# Shaping an antibody against uroporphyrin-III C-methyltransferase

We begin with an antibody Fv whose acidic loops lie across a basic face of uroporphyrin-III C-methyltransferase. Every pose and binding outcome here comes from structure prediction; none is measured.

The target: MIQVKRIYDSVTEDDGYRVLIDRLWPRGFSKEDAKVDLWMKEIAPSTELRKWFHHDPDKWMEFQQRYKDELVNKKELIDQLLKLEKEKKVITLLFSAKDREKNQAMVLIEVLRDKV

The starting design: VH: QVQLVQSGAEVKKPGASVKVSCKASGYTFTDNDIHWVRQAPGQGLEWMGYIDPDDGYTNYHQNFKDRVTMTRDTSISTAYMELSRLRSDDTAVYYCARTEDDDEESRPFDPWGQGTTVTVSS VL: DIVMSQSPSSLSASVGDRVTITCKSSQSLSNDDDDDNLLAWYQQKPGKSPKLLIYWANKRASGVPDRFSGSGSGTDFTLTISSLQPEDFATYYCQQFFEGFTFGQGTKLEIK

Structure prediction before any mutation:
């Protein structure tokens, strides 16, 4: 099972293995408090793409395509996530963005689910 | 001009609580986090935590989690920090400060409030 | 918490001097994919609130004079004042904002 959760939401046992997919560490968290099992910052959008998008709703459609294009070159990281899901049963992709619908985690989970 | 204006000095007895206010002007209050930092006499700066005024989310340093409460009132662009069960070593100047950042870019504190002196004495 | 250590704790200098203050973190403040180091420098005069001087290790905040510069990366950072002015006598703090927020203990710069 692969699920998505904002890192600022309460930690639960249902989260399973917690993977942070942001390039930047979430503000105000120590590593002890964040309960992040893996920080896979390399799978996050490139710095250029992240800054260009800046959570602008008008750019959402183009962001999705550009991020999917970047993920084509990140097969090893995608395979690692699929392996972790198999080993851990449940993995939770953590993101910090306030927009719960238009963020990189929603693109990544779509890509992972298409790898049936 | 972006400005943070804090409430006046407070004198408290051990075991009491203090609530310091921080009124923001010159920007959209809900766009940026408000942090609280204290400084004991002759000492350095100690980060206490922050509040996100948009949704009221708070994050407290472990040393203060049991005694601090941060709140806001968006209708008057004001953040609050309440420290309970005061001790003499809580005597300090308490500052509020803003981070001018978005979710994808971390920035330090700018501006700071003028500070609020809290004296805890028996 | 990331520990921030400043050196020296205090410093005496004259107007016109070149001054350096160092700050060391217990772990890297560099984001591997960005050139940015998440470190700031603040100036605090007696009875006043801190004022931001430098962010991302080497960027001057708006209105900060050219004589202030920041350098360093990873764990080792330096604030430099190229020609000390009378208004520069203050206490200086570094701060990390990579994981949580912690400050150095401060460096007091005094008139010699």
């Amino acid at each position: 099972m692969i699920q998505v959760k904002r890192i600022y939401d309460s930690v639960t046992e249902d989260d399973g293995y917690r993977v942070l997919i942001d390039r930047l560490w979430p503000r105000g968290f120590s590593k002890e408090d964040a309960k992040v099992d893996l920080w896979m910052k390399e799978i996050a959008p490139s710095t250029e793409l992240r800054k260009w998008f800046h959570h602008d709703p008008d750019k959402w459609m183009e962001f999705q395509q550009r991020y999917k294009d970047e993920l084509v070159n990140k097969k090893e990281l995608i395979d690692q996530l699929l392996k972790l899901e198999k080993e851990k049963k449940v993995i939770t992709l953590l993101f910090s963005a306030k927009d719960r619908e238009k963020n990189q985690a929603m693109v990544l989970i779509e890509v992972l689910r298409d790898k049936v | 001009q972006v400005q943070l204006v804090q409430s006046g000095a407070e004198v408290k007895k051990p075991g009491a609580s203090v609530k310091v206010s921080c009124k923001a002007s010159g920007y959209t209050f809900t766009d940026n986090d408000i942090h609280w930092v204290r400084q004991a006499p002759g000492q350095g700066l100690e980060w206490m935590g922050y509040i996100d005024p948009d949704d009221g989310y708070t994050n407290y340093h472990q040393n203060f989690k049991d005694r601090v409460t941060m709140t806001r009132d968006t209708s008057i662009s004001t953040a609050y920090m309440e420290l309970s069960r005061l001790r003499s070593d809580d005597t300090a100047v308490y500052y509020c400060a803003r981070t001018e950042d978005d979710d994808e870019e971390s920035r330090p504190f700018d501006p700071w409030g003028q500070g609020t002196t809290v004296t805890v004495s028996s | 918490d990331i520990v921030m250590s400043q050196s020296p704790s205090s410093l005496s200098a004259s107007v016109g001097d070149r001054v350096t203050i160092t700050c060391k973190s217990s772990q890297s403040l560099s984001n591997d994919d960005d050139d940015d180091n998440l470190l700031a420098w603040y100036q605090q005069k007696p009875g006043k609130s801190p004022k931001l001087l430098i962010y991302w290790a080497n960027k001057r905040a708006s209105g900060v004079p050219d004589r202030f510069s920041g350098s360093g990366s990873g764990t080792d950072f330096t604030l430099t004042i190229s020609s000390l002015q009378p208004e520069d006598f203050a206490t200086y703090y570094c701060q990390q904002f990579f994981e949580g927020f912690t400050f150095g203990q401060g460096t007091k710069l005094e008139i010699k």

Numbering is sequential along each chain. Antibody residues are marked heavy or light, and unmarked residues belong to the target.

Heavy D33, heavy Y50 and heavy D52 surround R27, while the third heavy loop reaches R50, H54 and H55. The first light loop pairs with R23, K41 and R50, and the third covers W25, G28, F29 and W39. Each variant is made from the best design so far, the incumbent, and compared with it.

## 1. Light D32->T and light F98->G

Predicted affinity is about unchanged, so the incumbent stays. Threonine replaces a salt bridge to K41 with a hydrogen bond, and glycine gives up the packing against W39. A new salt bridge from heavy D55 to R6 may offset these losses.

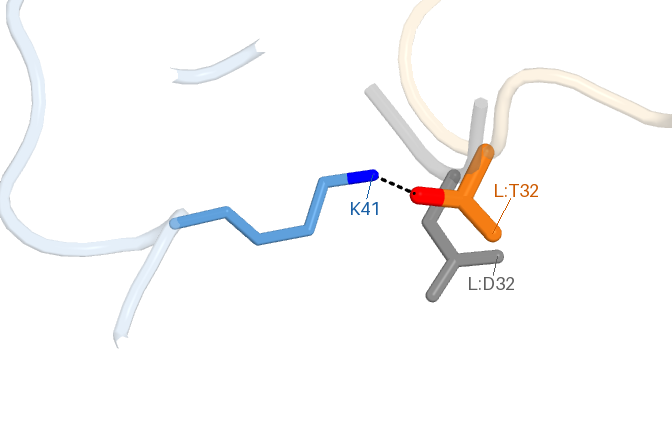
Light D32->T beside K41, with the old side chain gray, the new one orange and the target blue. Dashes in these pictures mark polar contacts in a single prediction; the text follows the consensus of the predictions, so the two can differ.

## 2. Heavy E104->D and light F101->Y

Predicted affinity increases, and both mutations carry forward. The shorter acid loses its salt bridge to R50, keeps hydrogen bonds to R50 and H55, and now also engages H54. Tyrosine rests on G28 as phenylalanine did. A closer fit to the histidines may help, but neither mutation is tested alone.

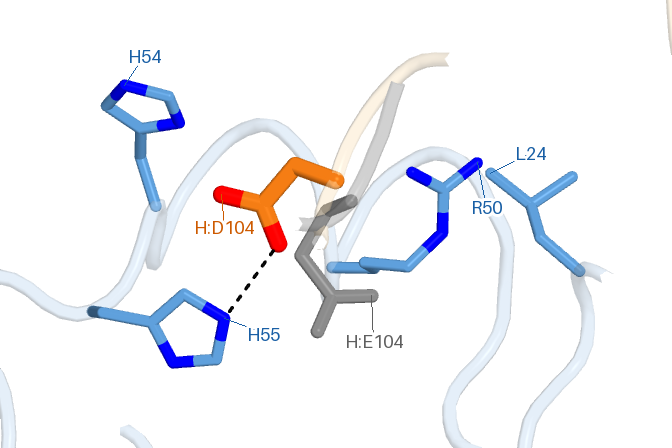
Heavy E104->D with L24, R50, H54 and H55.

## 3. Heavy Y50->T, heavy D104->E and light G100->T

This combination is predicted to impair binding severely, and the incumbent stands. No reliable pose emerges, so we can reason only from the old contacts. Heavy Y50 lies against R27 and hydrogen-bonds to its backbone, which threonine may be too short to reach. Light G100 pairs backbone to backbone with F29, where a branched side chain could be crowded.

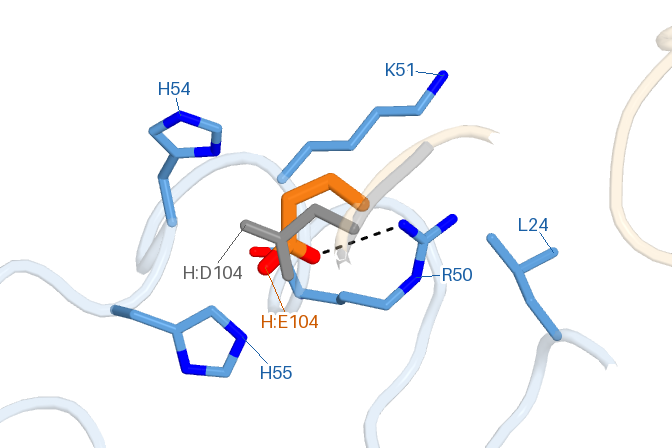
Heavy D104->E with L24, R50, K51, H54 and H55.

## 4. Heavy D54->Y, heavy D104->L and light Y101->Q

Predicted affinity is far lower, and nothing is kept. In the incumbent, heavy D54 only grazes K98, heavy D104 hydrogen-bonds to both histidines, and light Y101 covers G28. Leucine's side chain cannot form such bonds, and glutamine lacks a ring. Either could matter, but the variant's placement is too uncertain to tell.

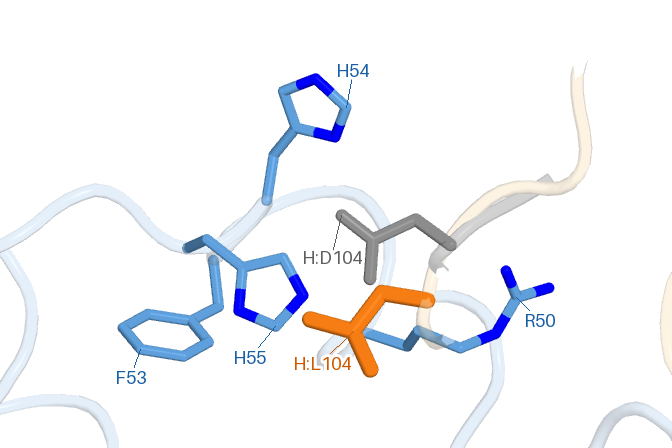
Heavy D104->L with R50, F53, H54 and H55.

## 5. Heavy D104->E, light N31->V and light E99->S

Predicted affinity decreases, leaving the incumbent in place. Light N31 has little contact to lose, whereas light E99 lies against W25 and forms a salt bridge with K31. Serine offers neither that reach nor that charge. Without a trustworthy pose, this remains a tentative explanation.

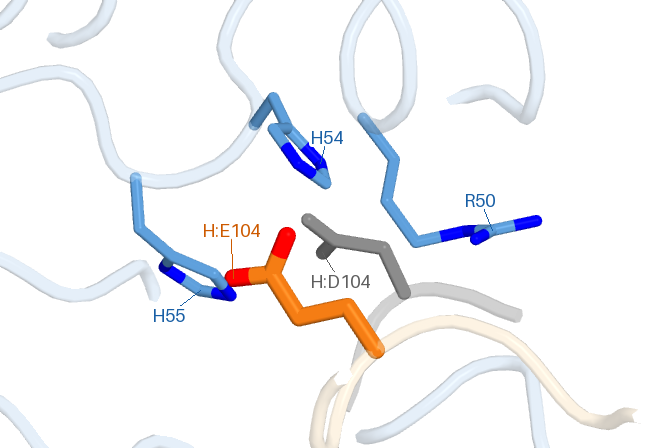
Heavy D104->E with R50, H54 and H55, the variant overlaid on the earlier pose.

## 6. Heavy Y57->F and light E99->M

Predicted affinity increases sharply, giving us a new incumbent. Phenylalanine preserves the packing against Y8. Methionine gives up the K31 salt bridge and touches both W25 and W39, suggesting that a flexible, nonpolar chain suits these tryptophans. Light F98 also gains W25, and heavy D104 gains a salt bridge to R50. The two mutations share the credit.

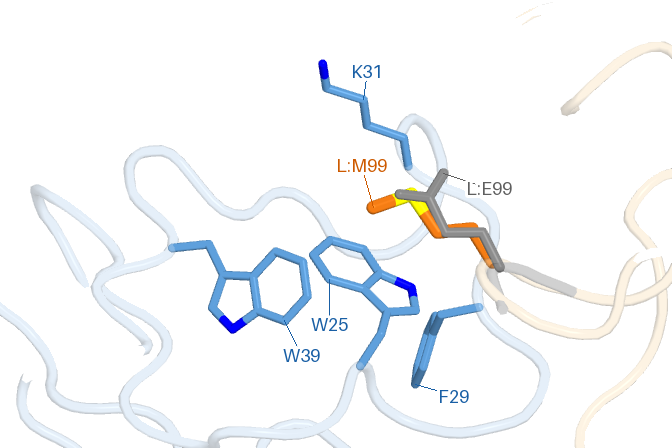
Light E99->M with W25, F29, K31 and W39.

## 7. Heavy N59->I and heavy D104->E

Predicted affinity holds roughly steady, and neither mutation is adopted. Isoleucine trades a hydrogen bond to the G28 backbone for packing against Y8, G28 and F29, perhaps an even exchange. Glutamate reproduces aspartate's contacts with R50 and H54, so the longer acid can evidently fit here.

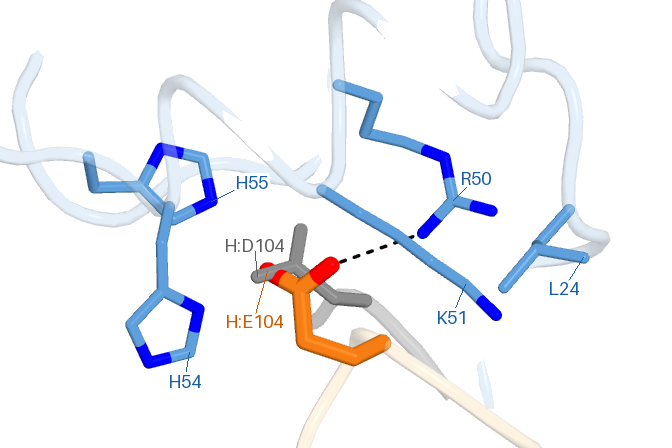
Heavy D104->E amid L24, R50, K51, H54 and H55.

## 8. Heavy T99->S and heavy D101->A

This pair is predicted to improve binding and joins the incumbent. Heavy position 99 has no lasting target contact before or after, and heavy position 101 only brushes R27. Elsewhere, heavy N59 gains a hydrogen bond to the target's D33, while heavy D104 gains one to H55 and loses those to R50 and H54. The loop may settle differently, but the contacts do not explain the gain.

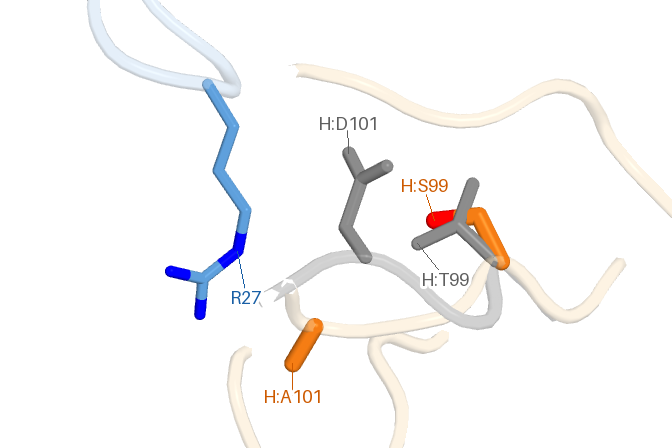
Heavy D101->A and heavy T99->S with R27, the old binder overlaid on the new pose.

## 9. Heavy S106->Y and light F98->V

Predicted affinity decreases steeply, and we keep the incumbent. Where serine scarcely reached the target, tyrosine meets L24 and hydrogen-bonds to the W25 backbone. Valine, however, loses W39 and nearly all contact with W25. Lost aromatic packing is a plausible cost, although the first variant tolerates removing that ring, so the bulky tyrosine may contribute.

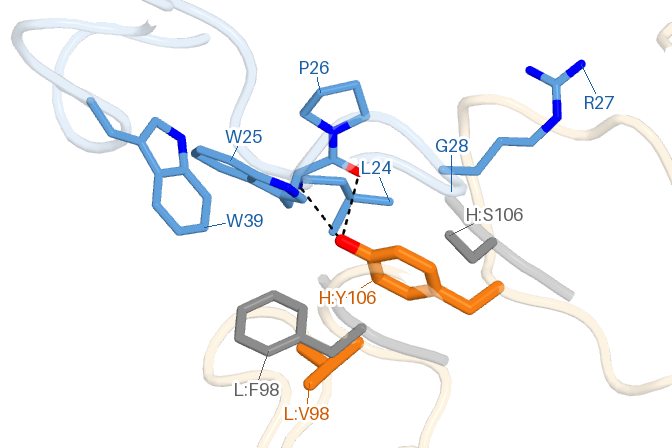
Heavy S106->Y and light F98->V with L24, W25, P26, R27, G28 and W39.

## 10. Heavy S106->K, light N31->V and light D35->E

Predicted affinity is higher, and all three carry forward. Lysine stretches along L24 and R27 and hydrogen-bonds to the W25 backbone. Valine sits against R23, W39 and K41, where asparagine met L24. Glutamate, one carbon longer than the unengaged aspartate, reaches R23 and L24, hydrogen-bonds to T47 and forms a salt bridge with R50. Added reach probably helps, though we cannot separate the contributions.

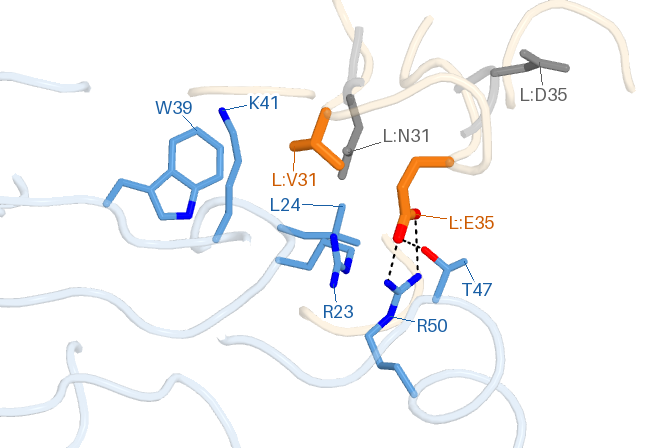
Light N31->V and light D35->E with R23, L24, W39, K41, T47 and R50.

## 11. Heavy D104->E and light D36->P

These mutations are predicted to impair binding and are dropped. Glutamate forms a salt bridge with R50 but lets go of H55. Proline removes the salt bridge to K51 and may constrain its loop. Either loss could account for the decline.

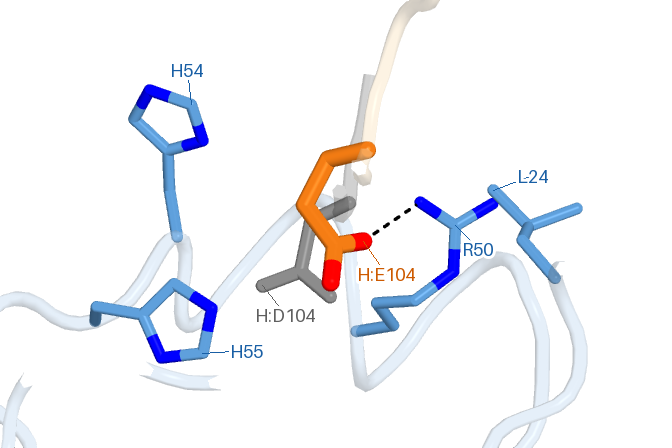
Heavy D104->E with L24, R50, H54 and H55.

## 12. Heavy D103->V, light E35->I and light M99->D

Predicted affinity is much lower, so the incumbent remains. The variant cannot be placed with confidence, but the old contacts suggest reasons. Heavy D103 hydrogen-bonds to Y8 and pairs with R27, while light E35 does likewise with T47 and R50. Nonpolar side chains can do neither job. Meanwhile, aspartate puts a short, charged group where methionine lay against W25 and K31.

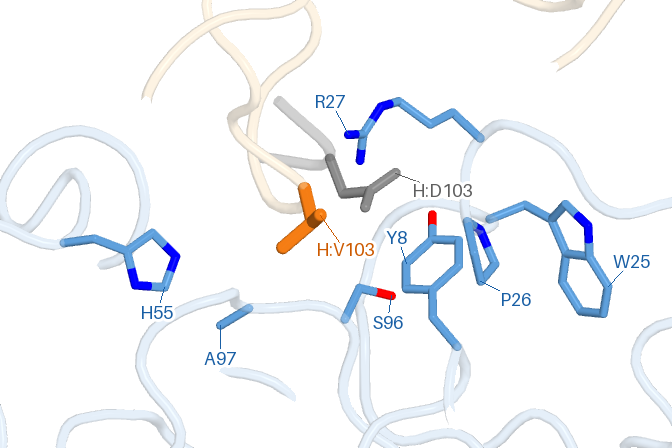
Heavy D103->V with Y8, W25, P26, R27, H55, S96 and A97.

## 13. Heavy Y50->E and heavy D54->E

Predicted affinity decreases greatly, and the variant is set aside. Heavy E54 keeps the salt bridge to K98. Heavy E50 loses tyrosine's packing and hydrogen bond with R27 and only skims G28, while heavy D103 loses its hold on Y8. The missing tyrosine is the likelier cause: even beside an arginine, an acid need not make up for a ring.

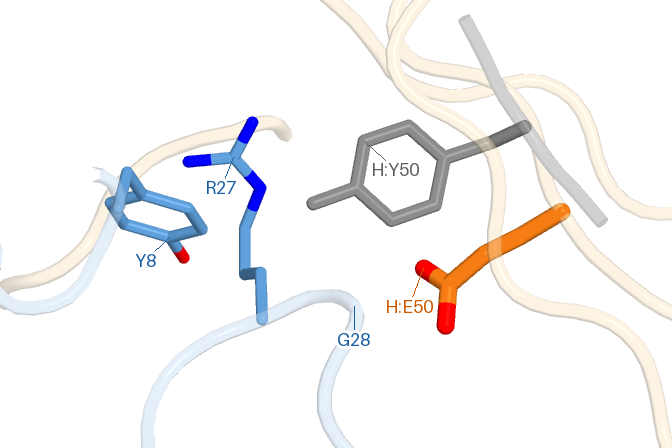
Heavy Y50->E with Y8, R27 and G28.

## 14. Light D34->T and light F98->G

Predicted affinity is lower, and the incumbent is retained. Threonine packs more closely against T47 than aspartate did, but glycine abandons W39. Light V31 also shifts from R23, W39 and K41 toward L24. The ring may help support that valine, which could explain why its removal seems costlier here than in the first variant.

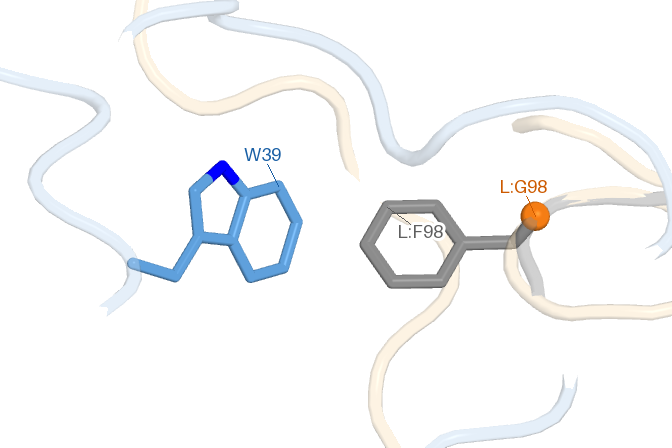
Light F98->G beside W39.

## 15. Heavy A101->Y and heavy K106->N

The pair is predicted to impair binding and is not kept. Tyrosine makes fuller contact with R27 than alanine did, but asparagine loses lysine's packing against L24 and R27 and its hydrogen bond to W25. Heavy D102 and heavy D103 also lose hydrogen bonds to H54 and Y8, respectively, suggesting a disturbance along the loop.

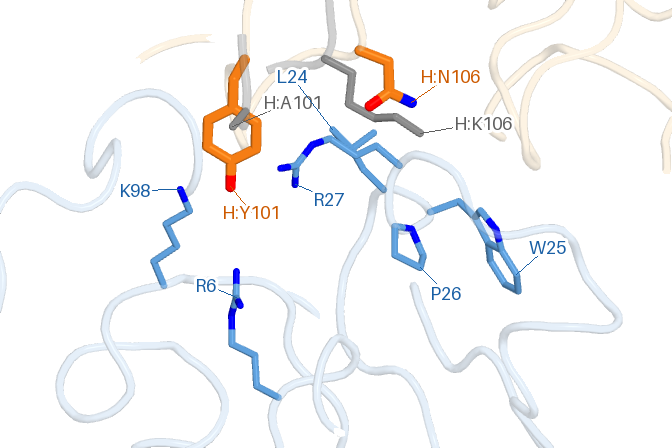
Heavy K106->N and heavy A101->Y with R6, L24, W25, P26, R27 and K98.

## What this target wants

The best design is variant 10, with predicted affinity far higher than at the start and a confidently modelled interface. Its heavy chain carries Y57->F, T99->S, D101->A, E104->D and S106->K, and its light chain carries N31->V, D35->E, E99->M and F101->Y.

Its sequence: VH: QVQLVQSGAEVKKPGASVKVSCKASGYTFTDNDIHWVRQAPGQGLEWMGYIDPDDGFTNYHQNFKDRVTMTRDTSISTAYMELSRLRSDDTAVYYCARSEADDDEKRPFDPWGQGTTVTVSS VL: DIVMSQSPSSLSASVGDRVTITCKSSQSLSVDDDEDNLLAWYQQKPGKSPKLLIYWANKRASGVPDRFSGSGSGTDFTLTISSLQPEDFATYYCQQFFMGYTFGQGTKLEIK

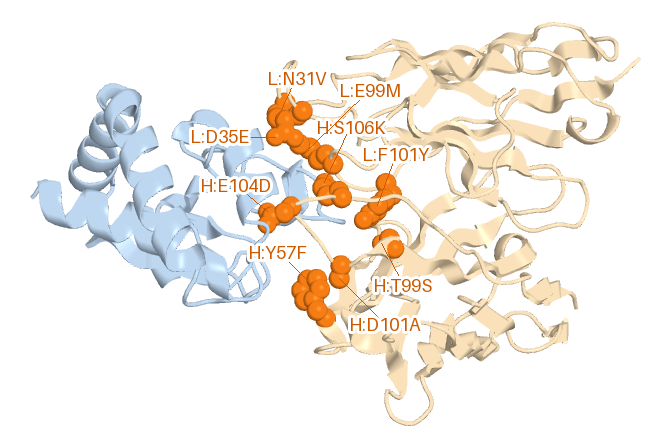
The final complex, with the target pale blue, the binder pale orange and the changed side chains as orange spheres.

The predictions favor surrounding R27 with both charge and packing: acids at heavy 33, 52 and 103, and tyrosine at heavy 50. They also favor acids that reach the outlying basic residues, with heavy D54 at K98, light E35 at R50 and light D36 at K51. Aspartate is the safer choice at heavy 104, though glutamate is tolerated in one setting.

Around W25 and W39, they favor nonpolar side chains: light V31, light F98 and light M99. Rings at heavy 57 and light 101 cover Y8 and G28, light G100 pairs with the F29 backbone, and the long heavy K106 reaches the W25 backbone.

Because the mutations come in groups, these preferences are inferences. Together, the predictions argue against stripping engaged acids, shrinking the side chains that cover the tryptophans, or replacing a well-packed residue with an acid simply because the target is basic.